# Designing a minibinder against orotate phosphoribosyltransferase

The target is orotate phosphoribosyltransferase, with this sequence: MEHAKKIAAILLEKQAVTLNIDAPYTYASGIRSPIYCDNRRLIFYPDARRTISAAFCEEVKPFAPDVIAGTATSAISWAAWVADAFDKPMVYIRKAAKGYGKQQLIEGGSIEGKTVVVLEDLVSTGGSSLNAVQACQDAGARVLAMIAIFTYQFAEVMPKFVDANCQFGFLCNFSTLIEVAEERRLFAPEKLAIAREWNRDPQNWGPSHGFPNEAK

The starting binder is: MEEFRRLADRSHPRFRQHIENFMAAYEAIGDPERVARFIAQSPYASLYPEDFRRFLAAVERLARE

Structure prediction before any mutation:
Amino acid sequence: MEHAKKIAAILLEKQAVTLNIDAPYTYASGIRSPIYCDNRRLIFYPDARRTISAAFCEEVKPFAPDVIAGTATSAISWAAWVADAFDKPMVYIRKAAKGYGKQQLIEGGSIEGKTVVVLEDLVSTGGSSLNAVQACQDAGARVLAMIAIFTYQFAEVMPKFVDANCQFGFLCNFSTLIEVAEERRLFAPEKLAIAREWNRDPQNWGPSHGFPNEAK
Amino acid sequence: MEEFRRLADRSHPRFRQHIENFMAAYEAIGDPERVARFIAQSPYASLYPEDFRRFLAAVERLARE
Repeated sequence: MEHAKKIAAILLEKQAVTLNIDAPYTYASGIRSPIYCDNRRLIFYPDARRTISAAFCEEVKPFAPDVIAGTATSAISWAAWVADAFDKPMVYIRKAAKGYGKQQLIEGGSIEGKTVVVLEDLVSTGGSSLNAVQACQDAGARVLAMIAIFTYQFAEVMPKFVDANCQFGFLCNFSTLIEVAEERRLFAPEKLAIAREWNRDPQNWGPSHGFPNEAK
Repeated sequence: MEEFRRLADRSHPRFRQHIENFMAAYEAIGDPERVARFIAQSPYASLYPEDFRRFLAAVERLARE
């Protein structure tokens, strides 16, 4: 089983990714979705932890960064395990709050003049993830890449990473997740088709299926 | 875009994700060579040189259209 398929199986088995067509989720953006991702559960399972940490190490190694960073709170543990495996410094990046300078968001030590890879648990539209990249850049680091456990791989994400001059990688994406779910017969084929429909057009899926987007 | 799907299927799994990122972004960016040049700066270009060469050739063909 290739790397991404093994990660997909874990996400499904540990219910870090779930589907609900009949009572769709509402994202912070107001978008309605038949799919939800909560990777916070993964650290509870040593087998999942080992597999995911090994996959992160494989993706990080070619970049040879000076520092491993994790986005708070969900990726702090992943950054710790990867940094330990490479015997490298570690930092984590707090969520921005109004009134704080972005340099104040880096916990651990100085990253000025250093190369950094940032680990993330999920990249959805990329907005919050790129705030973490910007915080590192404002602190004087060169951010080589952000690598996520999972991404929906929406079309808007790559342009944002190009604009930020930061490579984007992932351990698993939506298409691989759905492929594994289909191979394992975890959901009815019509439900998987609806999830694929959402992924192609997430802004309009809700309204098209009788689930108006919520104002934000 | 059919050419990029075939390339993704032929490529090493780790290089495949860069082709998939390109395909997902193509409609939004409108400048395929800019995205390819950015990807060329990553270590994946050096690690999978044949996959990268084929990808760049496909991007150049798309840009002429």

All structures and binding outcomes here come from computational prediction, and none has been measured.

1. With aspartate in place of Ala28 and arginine in place of Phe38, the binder is predicted to bind less tightly than the starting design, our initial baseline. Phe38, on binder helix 3, lies against the target's Met158, Val162, Asn165, Cys166 and Gln167, while Ala28, on helix 2, only grazes target Ala155 and Pro159. The variant cannot be placed reliably. A charged arginine plausibly suits that partly hydrophobic patch poorly, though the aspartate may contribute. Neither change is kept.

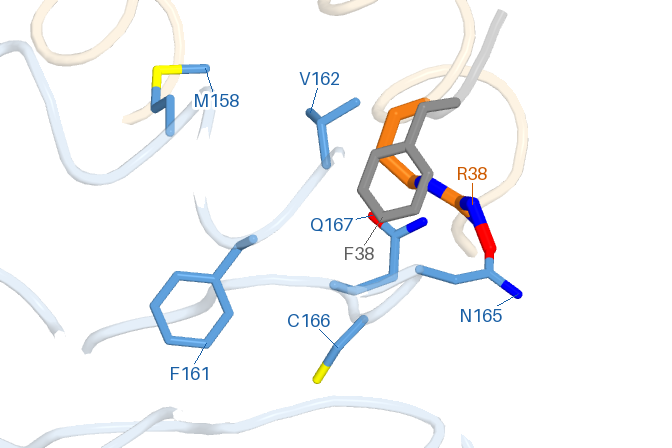
Arginine in place of Phe38 beside target Met158, Val162 and Gln167, with the old side chain gray, the new one orange and target residues blue. Throughout, dashed lines are the polar contacts of just the one model drawn; a bond that most other predictions lack is treated as absent in the text.

2. Here it is leucine in place of Glu27 and lysine in place of Ala28 that are evaluated, and the result is a tighter predicted binder than the baseline. On helix 2, position 27 makes no lasting target contact before or after, but Lys28 rests against target Ala155, which alanine hardly reached. The longer side chain may help, although contacts also rearrange elsewhere: binder Arg16 gains a salt bridge to target Glu179, and binder Arg14 loses one to target Glu58. Both changes enter the baseline.

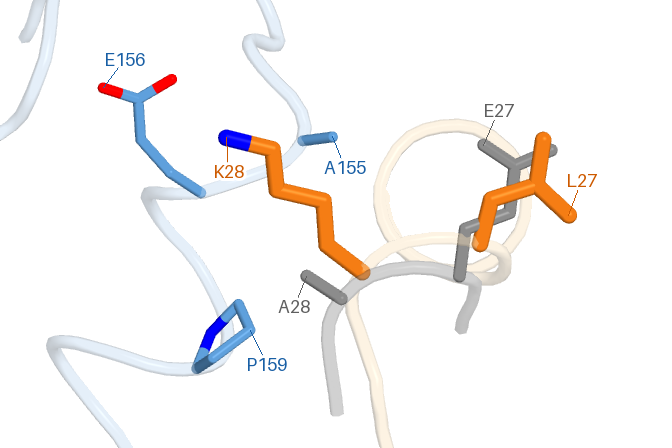
Lysine in place of Ala28 and leucine in place of Glu27, with target Ala155, Glu156 and Pro159.

3. Within the binder, arginine in place of Gln17 and glutamine in place of Asn21 greatly increase predicted affinity. The old helix 2 residues both touched target Phe170 and hydrogen bonded to target Asn173, with Gln17 also bonding to target Thr176. Now the binder shifts. Arg17 forms a salt bridge with the target's Glu59, lies against its Met1 and Phe170, and bonds to the Phe170 backbone. Gln21 meets target Met158 and bonds to the backbone of target Phe168. Longer hydrogen bond donors seem to suit this strand, though neither can be credited alone. Binder Ala24 also gains contact with target Met158, and binder Lys28 and Ile29 with target Pro159. Both changes are carried forward.

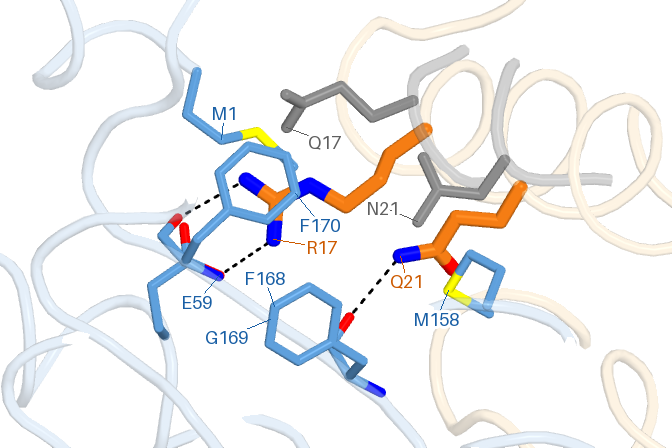
Arginine in place of Gln17 and glutamine in place of Asn21, with the old binder laid onto the new pose near target Glu59, Met158, Phe168 and Phe170.

4. Relative to the baseline, a binder with glutamate in place of Gln21 and alanine in place of Lys28 is expected to bind far worse. Glu21 still touches target Met158 but loses the hydrogen bond to the target's Phe168 backbone, which makes sense because a charged carboxylate cannot donate one as an amide can. Ala28 keeps the contact with target Pro159, while binder Ala24 loses its contact with Met158. Either change could be responsible, and both are dropped.

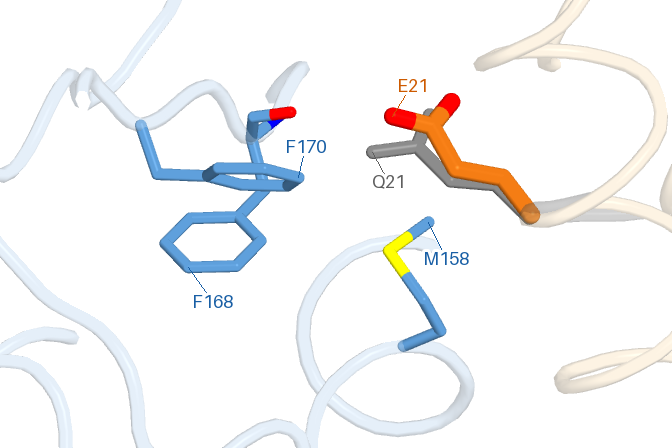
Glutamate in place of Gln21, with target Met158, Phe168 and Phe170.

5. With glycine in place of Lys28 and isoleucine in place of Arg34, the modelled binder appears to bind much less tightly. In the baseline, Lys28 leans on target Pro159, and Arg34 on helix 3 pairs with target Asp163. No dependable pose emerges for the variant, so the explanation is inferred: isoleucine cannot make the salt bridge, and glycine both removes a side chain and tends to destabilize a helix. The baseline stands.

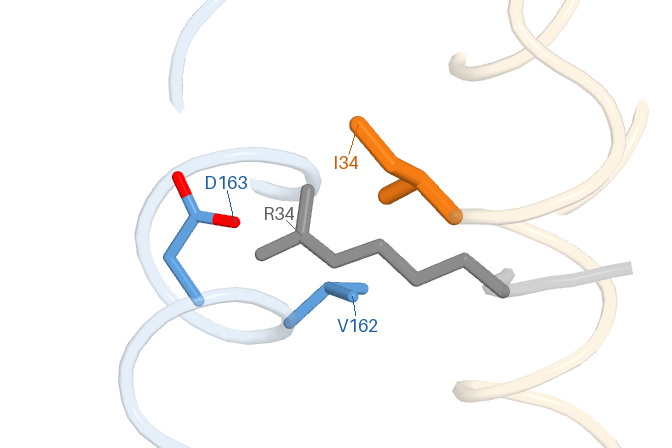
Isoleucine in place of Arg34, with target Val162 and Asp163.

6. This step evaluates glutamate in place of Arg6 and leucine in place of Arg17, and the result is predicted to be about as tight a binder as the baseline. Position 6, on helix 1, has no steady contact either way. Leu17 stays against target Phe170 but gives up the backbone hydrogen bond and the contacts with target Glu59 and Met1. New contacts may compensate: binder Ser42 reaches target Gln167, and binder Tyr44 reaches the target's Phe63 and Glu59 backbone. Arg17's polar contacts therefore look dispensable in this setting. Neither change is adopted.

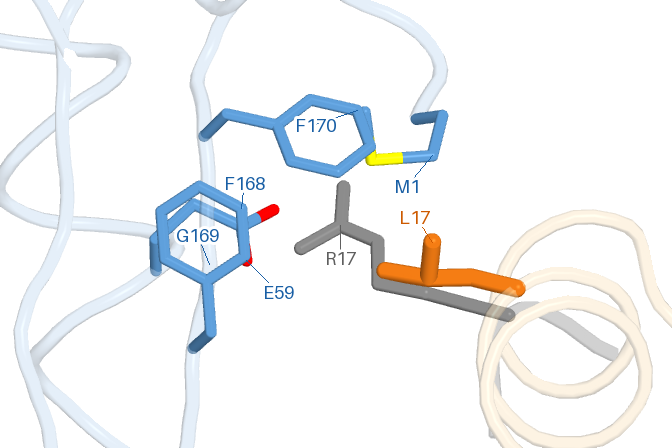
Leucine in place of Arg17, with target Met1, Glu59 and Phe170.

7. Putting valine in place of Gln21 and phenylalanine in place of Pro43 sharply decreases the binder's computed affinity. Pro43, on helix 4, normally sits against target Pro62 and Phe63, and the variant's position on the target is uncertain. Valine's side chain cannot reproduce glutamine's bond to the backbone of target Phe168, and phenylalanine may be too large for the spot proline occupies. Both changes are discarded.

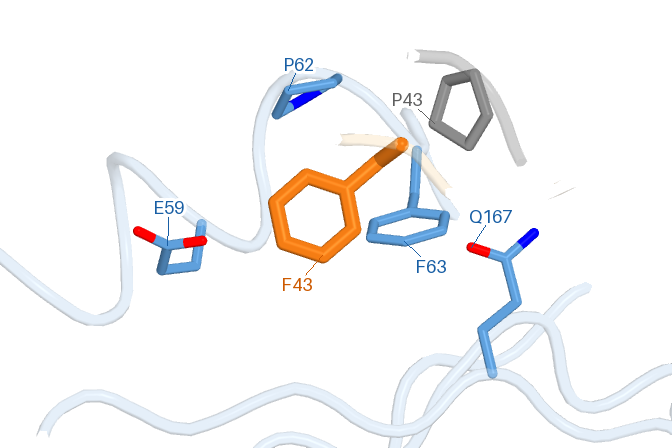
Phenylalanine in place of Pro43, with target Pro62 and Phe63.

8. Compared with the baseline, phenylalanine in place of Arg17 plus alanine in place of Lys28 is predicted to bind far worse. Phe17 touches target Met1 and Phe170 without arginine's polar bonds, and Ala28 still meets target Pro159. Leucine lost those same bonds in step 6 at no net cost, so their loss is an incomplete explanation. Step 4 shares both Ala28 and the lost contact between binder Ala24 and target Met158, which casts suspicion on removing the lysine without proving it. The baseline is unchanged.

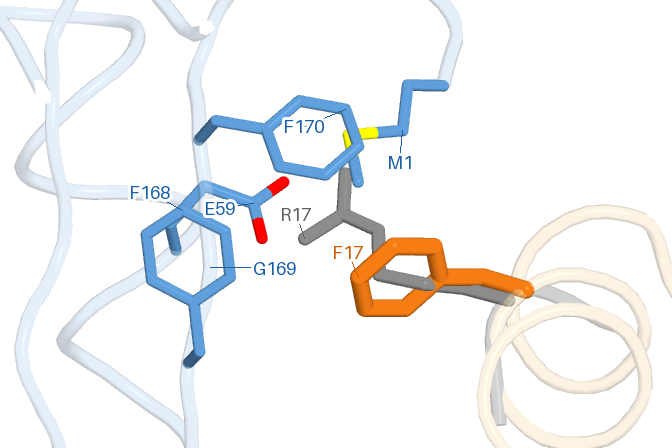
Phenylalanine in place of Arg17, with target Met1, Glu59 and Phe170.

9. With valine in place of Ile29 and valine in place of Pro43, the binder is predicted to hold the target much less tightly. Ile29 on helix 2 had covered target Pro159 and Val162, and Pro43 had met target Pro62 and Phe63. The new complex is too uncertain to read contacts from. Shortening isoleucine and exchanging proline's ring for a branched side chain could disturb two hydrophobic patches at once. Neither valine is kept.

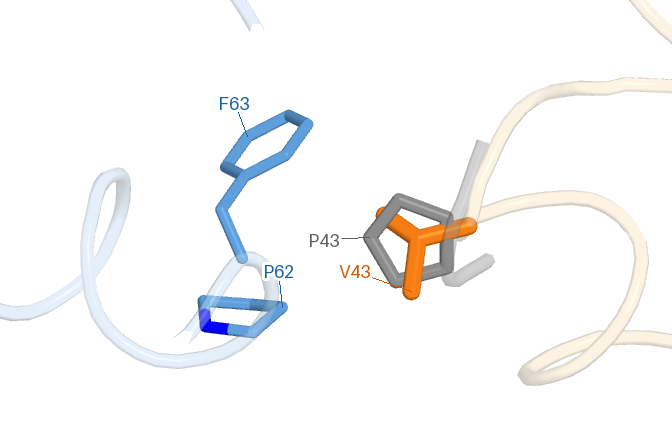
Valine in place of Pro43, with target Pro62 and Phe63.

10. Under evaluation here are histidine in place of Arg34 and leucine in place of Phe38, which give a far looser predicted binder than the baseline. These helix 3 positions had supplied the salt bridge to target Asp163 and broad packing around target Met158, Phe161 and Val162. No trustworthy pose is found. Histidine is shorter than arginine and mostly neutral, and leucine offers less surface than phenylalanine, so both interactions may suffer. The baseline stays.

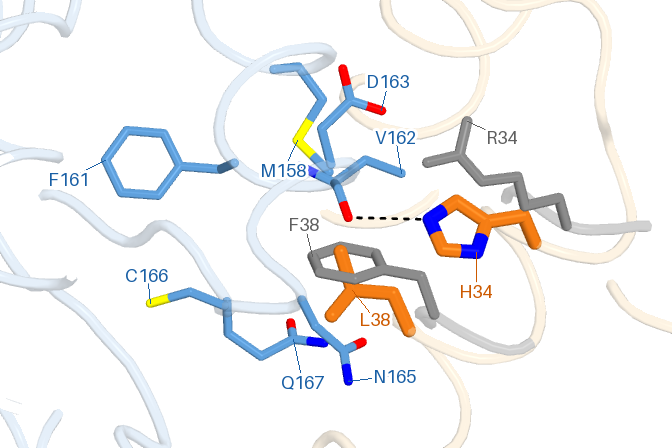
Leucine in place of Phe38 and histidine in place of Arg34, with target Met158, Phe161, Val162 and Asp163.

11. Within the binder, glutamine in place of His18 and glutamine in place of Glu65 increase predicted affinity. Position 18 on helix 2 only brushes target Gln167 with either side chain, and position 65, at the binder's C terminus, makes no persistent contact. The gain at the interface is that binder Ser42, in a loop, settles against Gln167. That also happened in step 6 without improvement, so the contacts do not really explain this result. Both glutamines join the baseline.

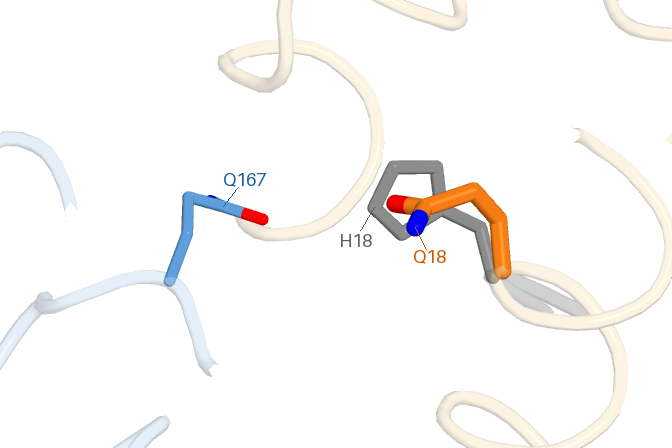
Glutamine in place of His18, with target Gln167.

12. Relative to the baseline, the design with histidine in place of Arg14 and serine in place of Gln41 is expected to bind about the same. On helix 2, Arg14's salt bridges to target Glu58 and Glu59 disappear, and His14 makes no stable contact. On helix 3, Ser41 hydrogen bonds to target Gln167, which Gln41 only skimmed. The gain may offset the loss, or neither interaction may matter much. The changes are not carried forward.

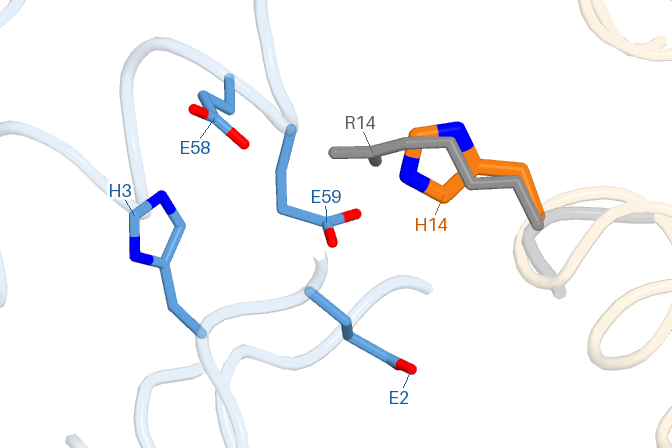
Histidine in place of Arg14, with target Glu58 and Glu59.

13. With tryptophan in place of Ala24 and isoleucine in place of Ala25, the binder appears in the prediction to bind much less tightly. Both helix 2 alanines had sat against target Met158. Their replacements keep that contact and add others, Trp24 with target Gln153 and Ala155, and Ile25 with target Val162. However, binder Arg17 loses its packing and hydrogen bond with target Phe170, and binder Phe38 loses target Asn165. The extra bulk may prop the helix away from the target strand, so more local contact need not mean a better fit. The alanines stay.

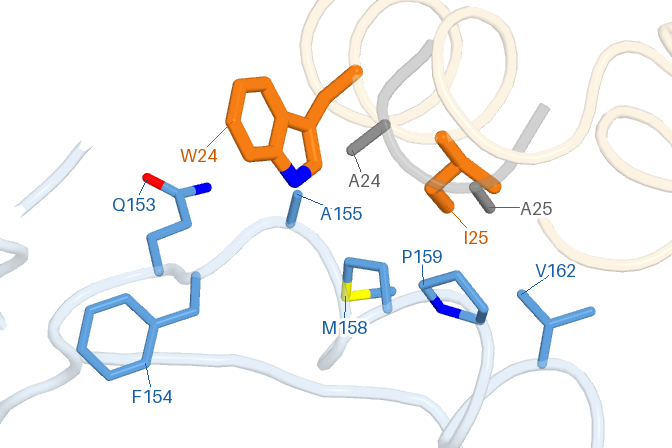
Tryptophan in place of Ala24 and isoleucine in place of Ala25, with target Gln153, Ala155, Met158 and Val162.

14. It is phenylalanine in place of Pro43 and leucine in place of Tyr44 that this step tests, and the computed result is a far looser binder than the baseline. Both helix 4 residues had rested on target Pro62, with proline also touching target Phe63. The variant has no well-defined placement. As in step 7, a large ring at position 43 may fit poorly, but again a second change shares the possible blame. Both are set aside.

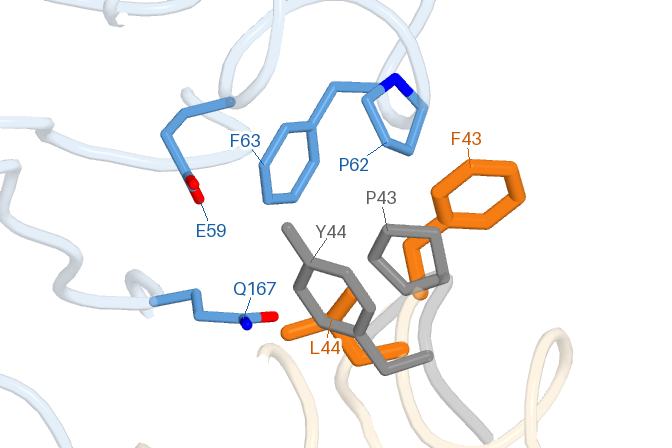
Phenylalanine in place of Pro43 and leucine in place of Tyr44, with target Glu59, Pro62 and Phe63.

15. In the binder, glutamate in place of Arg16 and tryptophan in place of Phe38 decrease modelled affinity. Position 16 on helix 2 has no consistent target contact in either design. Trp38 retains most of phenylalanine's contacts, loses target Asn165 and adds a hydrogen bond to the backbone of target Cys166, while binder Lys28 gains target Ala155. These contacts do not readily explain the decline. The larger ring may fit less comfortably, or the charge reversal may be unfavorable near an acidic part of the target. Neither change is retained.

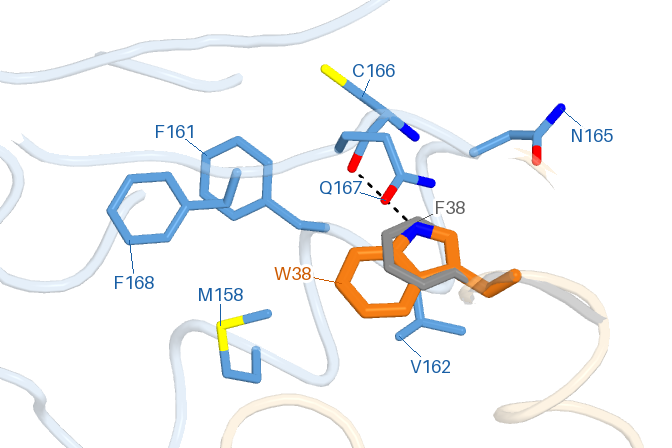
Tryptophan in place of Phe38, with target Met158, Val162, Asn165 and Cys166.

16. Against the baseline, a binder with proline in place of Arg17 and tryptophan in place of Phe38 is predicted to bind worse. Pro17 touches only target Met1, giving up arginine's interactions with target Glu59 and Phe170, and proline can also distort a helix. Trp38 again loses target Asn165, this time bonding to the backbones of target Phe161 and Cys166. Both tryptophan designs fall short despite added hydrogen bonds, though neither isolates its effect. The baseline holds.

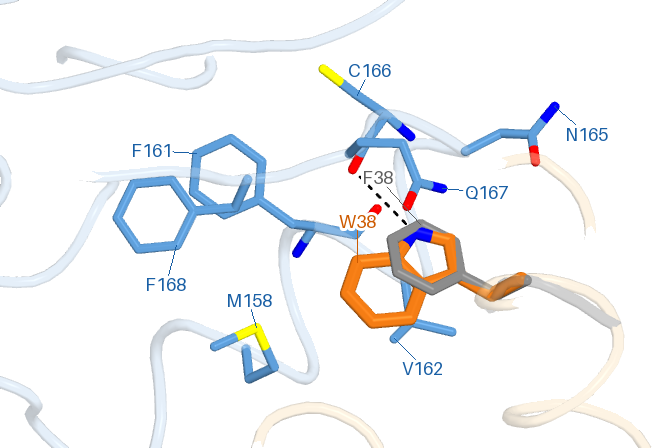
Tryptophan in place of Phe38, with target Phe161, Val162, Cys166 and Gln167.

17. With tyrosine in place of Arg17 and leucine in place of Phe38, the binder is expected to bind much less tightly. Tyr17 lies against target Phe170 without the backbone bond or the salt bridge to target Glu59. Leu38 keeps the target's Val162 and Asn165 through Gln167 but no longer reaches its Met158 or Phe161, and the backbone hydrogen bond to Gln167 is gone. Binder Gln18 picks up a bond to Gln167, while binder Tyr44 leaves target Pro62. Together with step 10, this suggests that leucine underfills the site. Both changes are dropped.

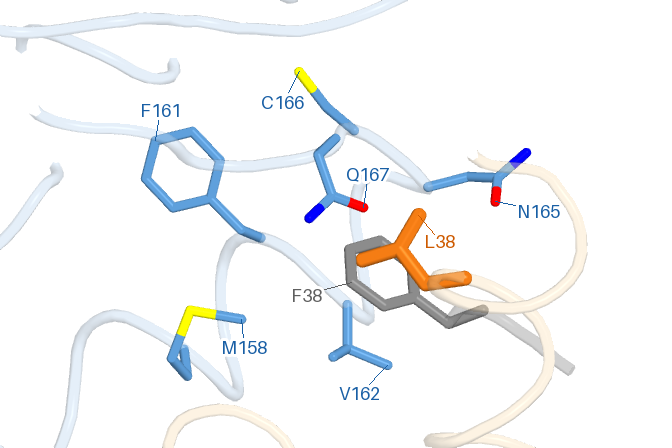
Leucine in place of Phe38, with target Met158, Phe161, Val162 and Gln167.

18. The changes evaluated are histidine in place of Phe38 and serine in place of Pro43, and they give a far looser predicted binder than the baseline. The variant cannot be positioned with confidence. Both changes put polar side chains where nonpolar rings had been, one facing target Met158, Phe161 and Val162, the other target Pro62 and Phe63, which probably weakens packing at both sites. Neither is kept.

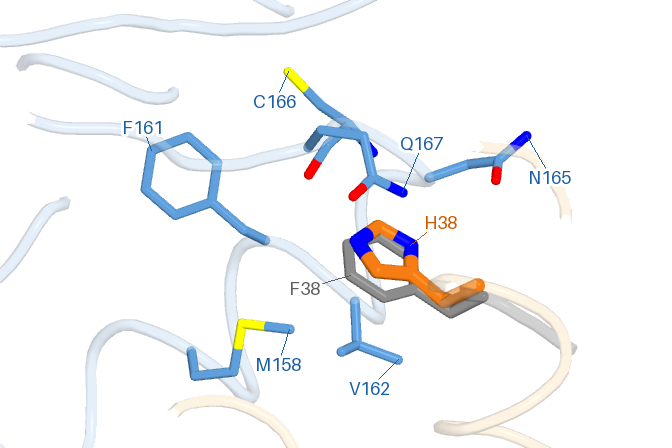
Histidine in place of Phe38, with target Met158, Phe161 and Val162.

The best design overall is the one from step 11, which carries Arg17, Gln18, Gln21, Leu27, Lys28 and Gln65. It is predicted to bind far better than the start, with a confidently modelled interface.

Its sequence is: MEEFRRLADRSHPRFRRQIEQFMAAYLKIGDPERVARFIAQSPYASLYPEDFRRFLAAVERLARQ

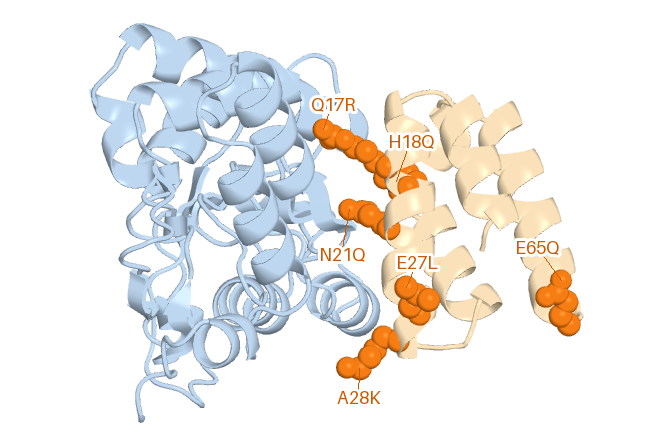
The whole final complex, with the target pale blue, the binder pale orange and side chains that differ from the start shown as orange spheres.

Since the changes came in pairs, what this target wants at any one position is an inference. The predictions favor a close hydrophobic fit around the target's Met158, Pro159, Phe161 and Val162. The binder supplies this with phenylalanine at 38, small alanines at 24 and 25, and the longer side chains of Lys28 and Ile29, while its Arg34 pairs with neighboring target Asp163. At the second patch, target Pro62 and Phe63, they favor a compact proline at binder position 43, supported by Tyr44 and Leu47.

Along the target strand containing Phe168 and Phe170, the predictions favor binder side chains that can donate hydrogen bonds to the backbone, namely Gln21 and Arg17, although leucine at 17 is tolerated in one pairing. The salt bridges from binder Arg14 also look negotiable. The changes to avoid, on these predictions, are replacing the binder's Phe38 or Pro43, adding bulk at 24 and 25 together, shortening 28 or 29, and removing the donor at 21 or the positive charge at 34.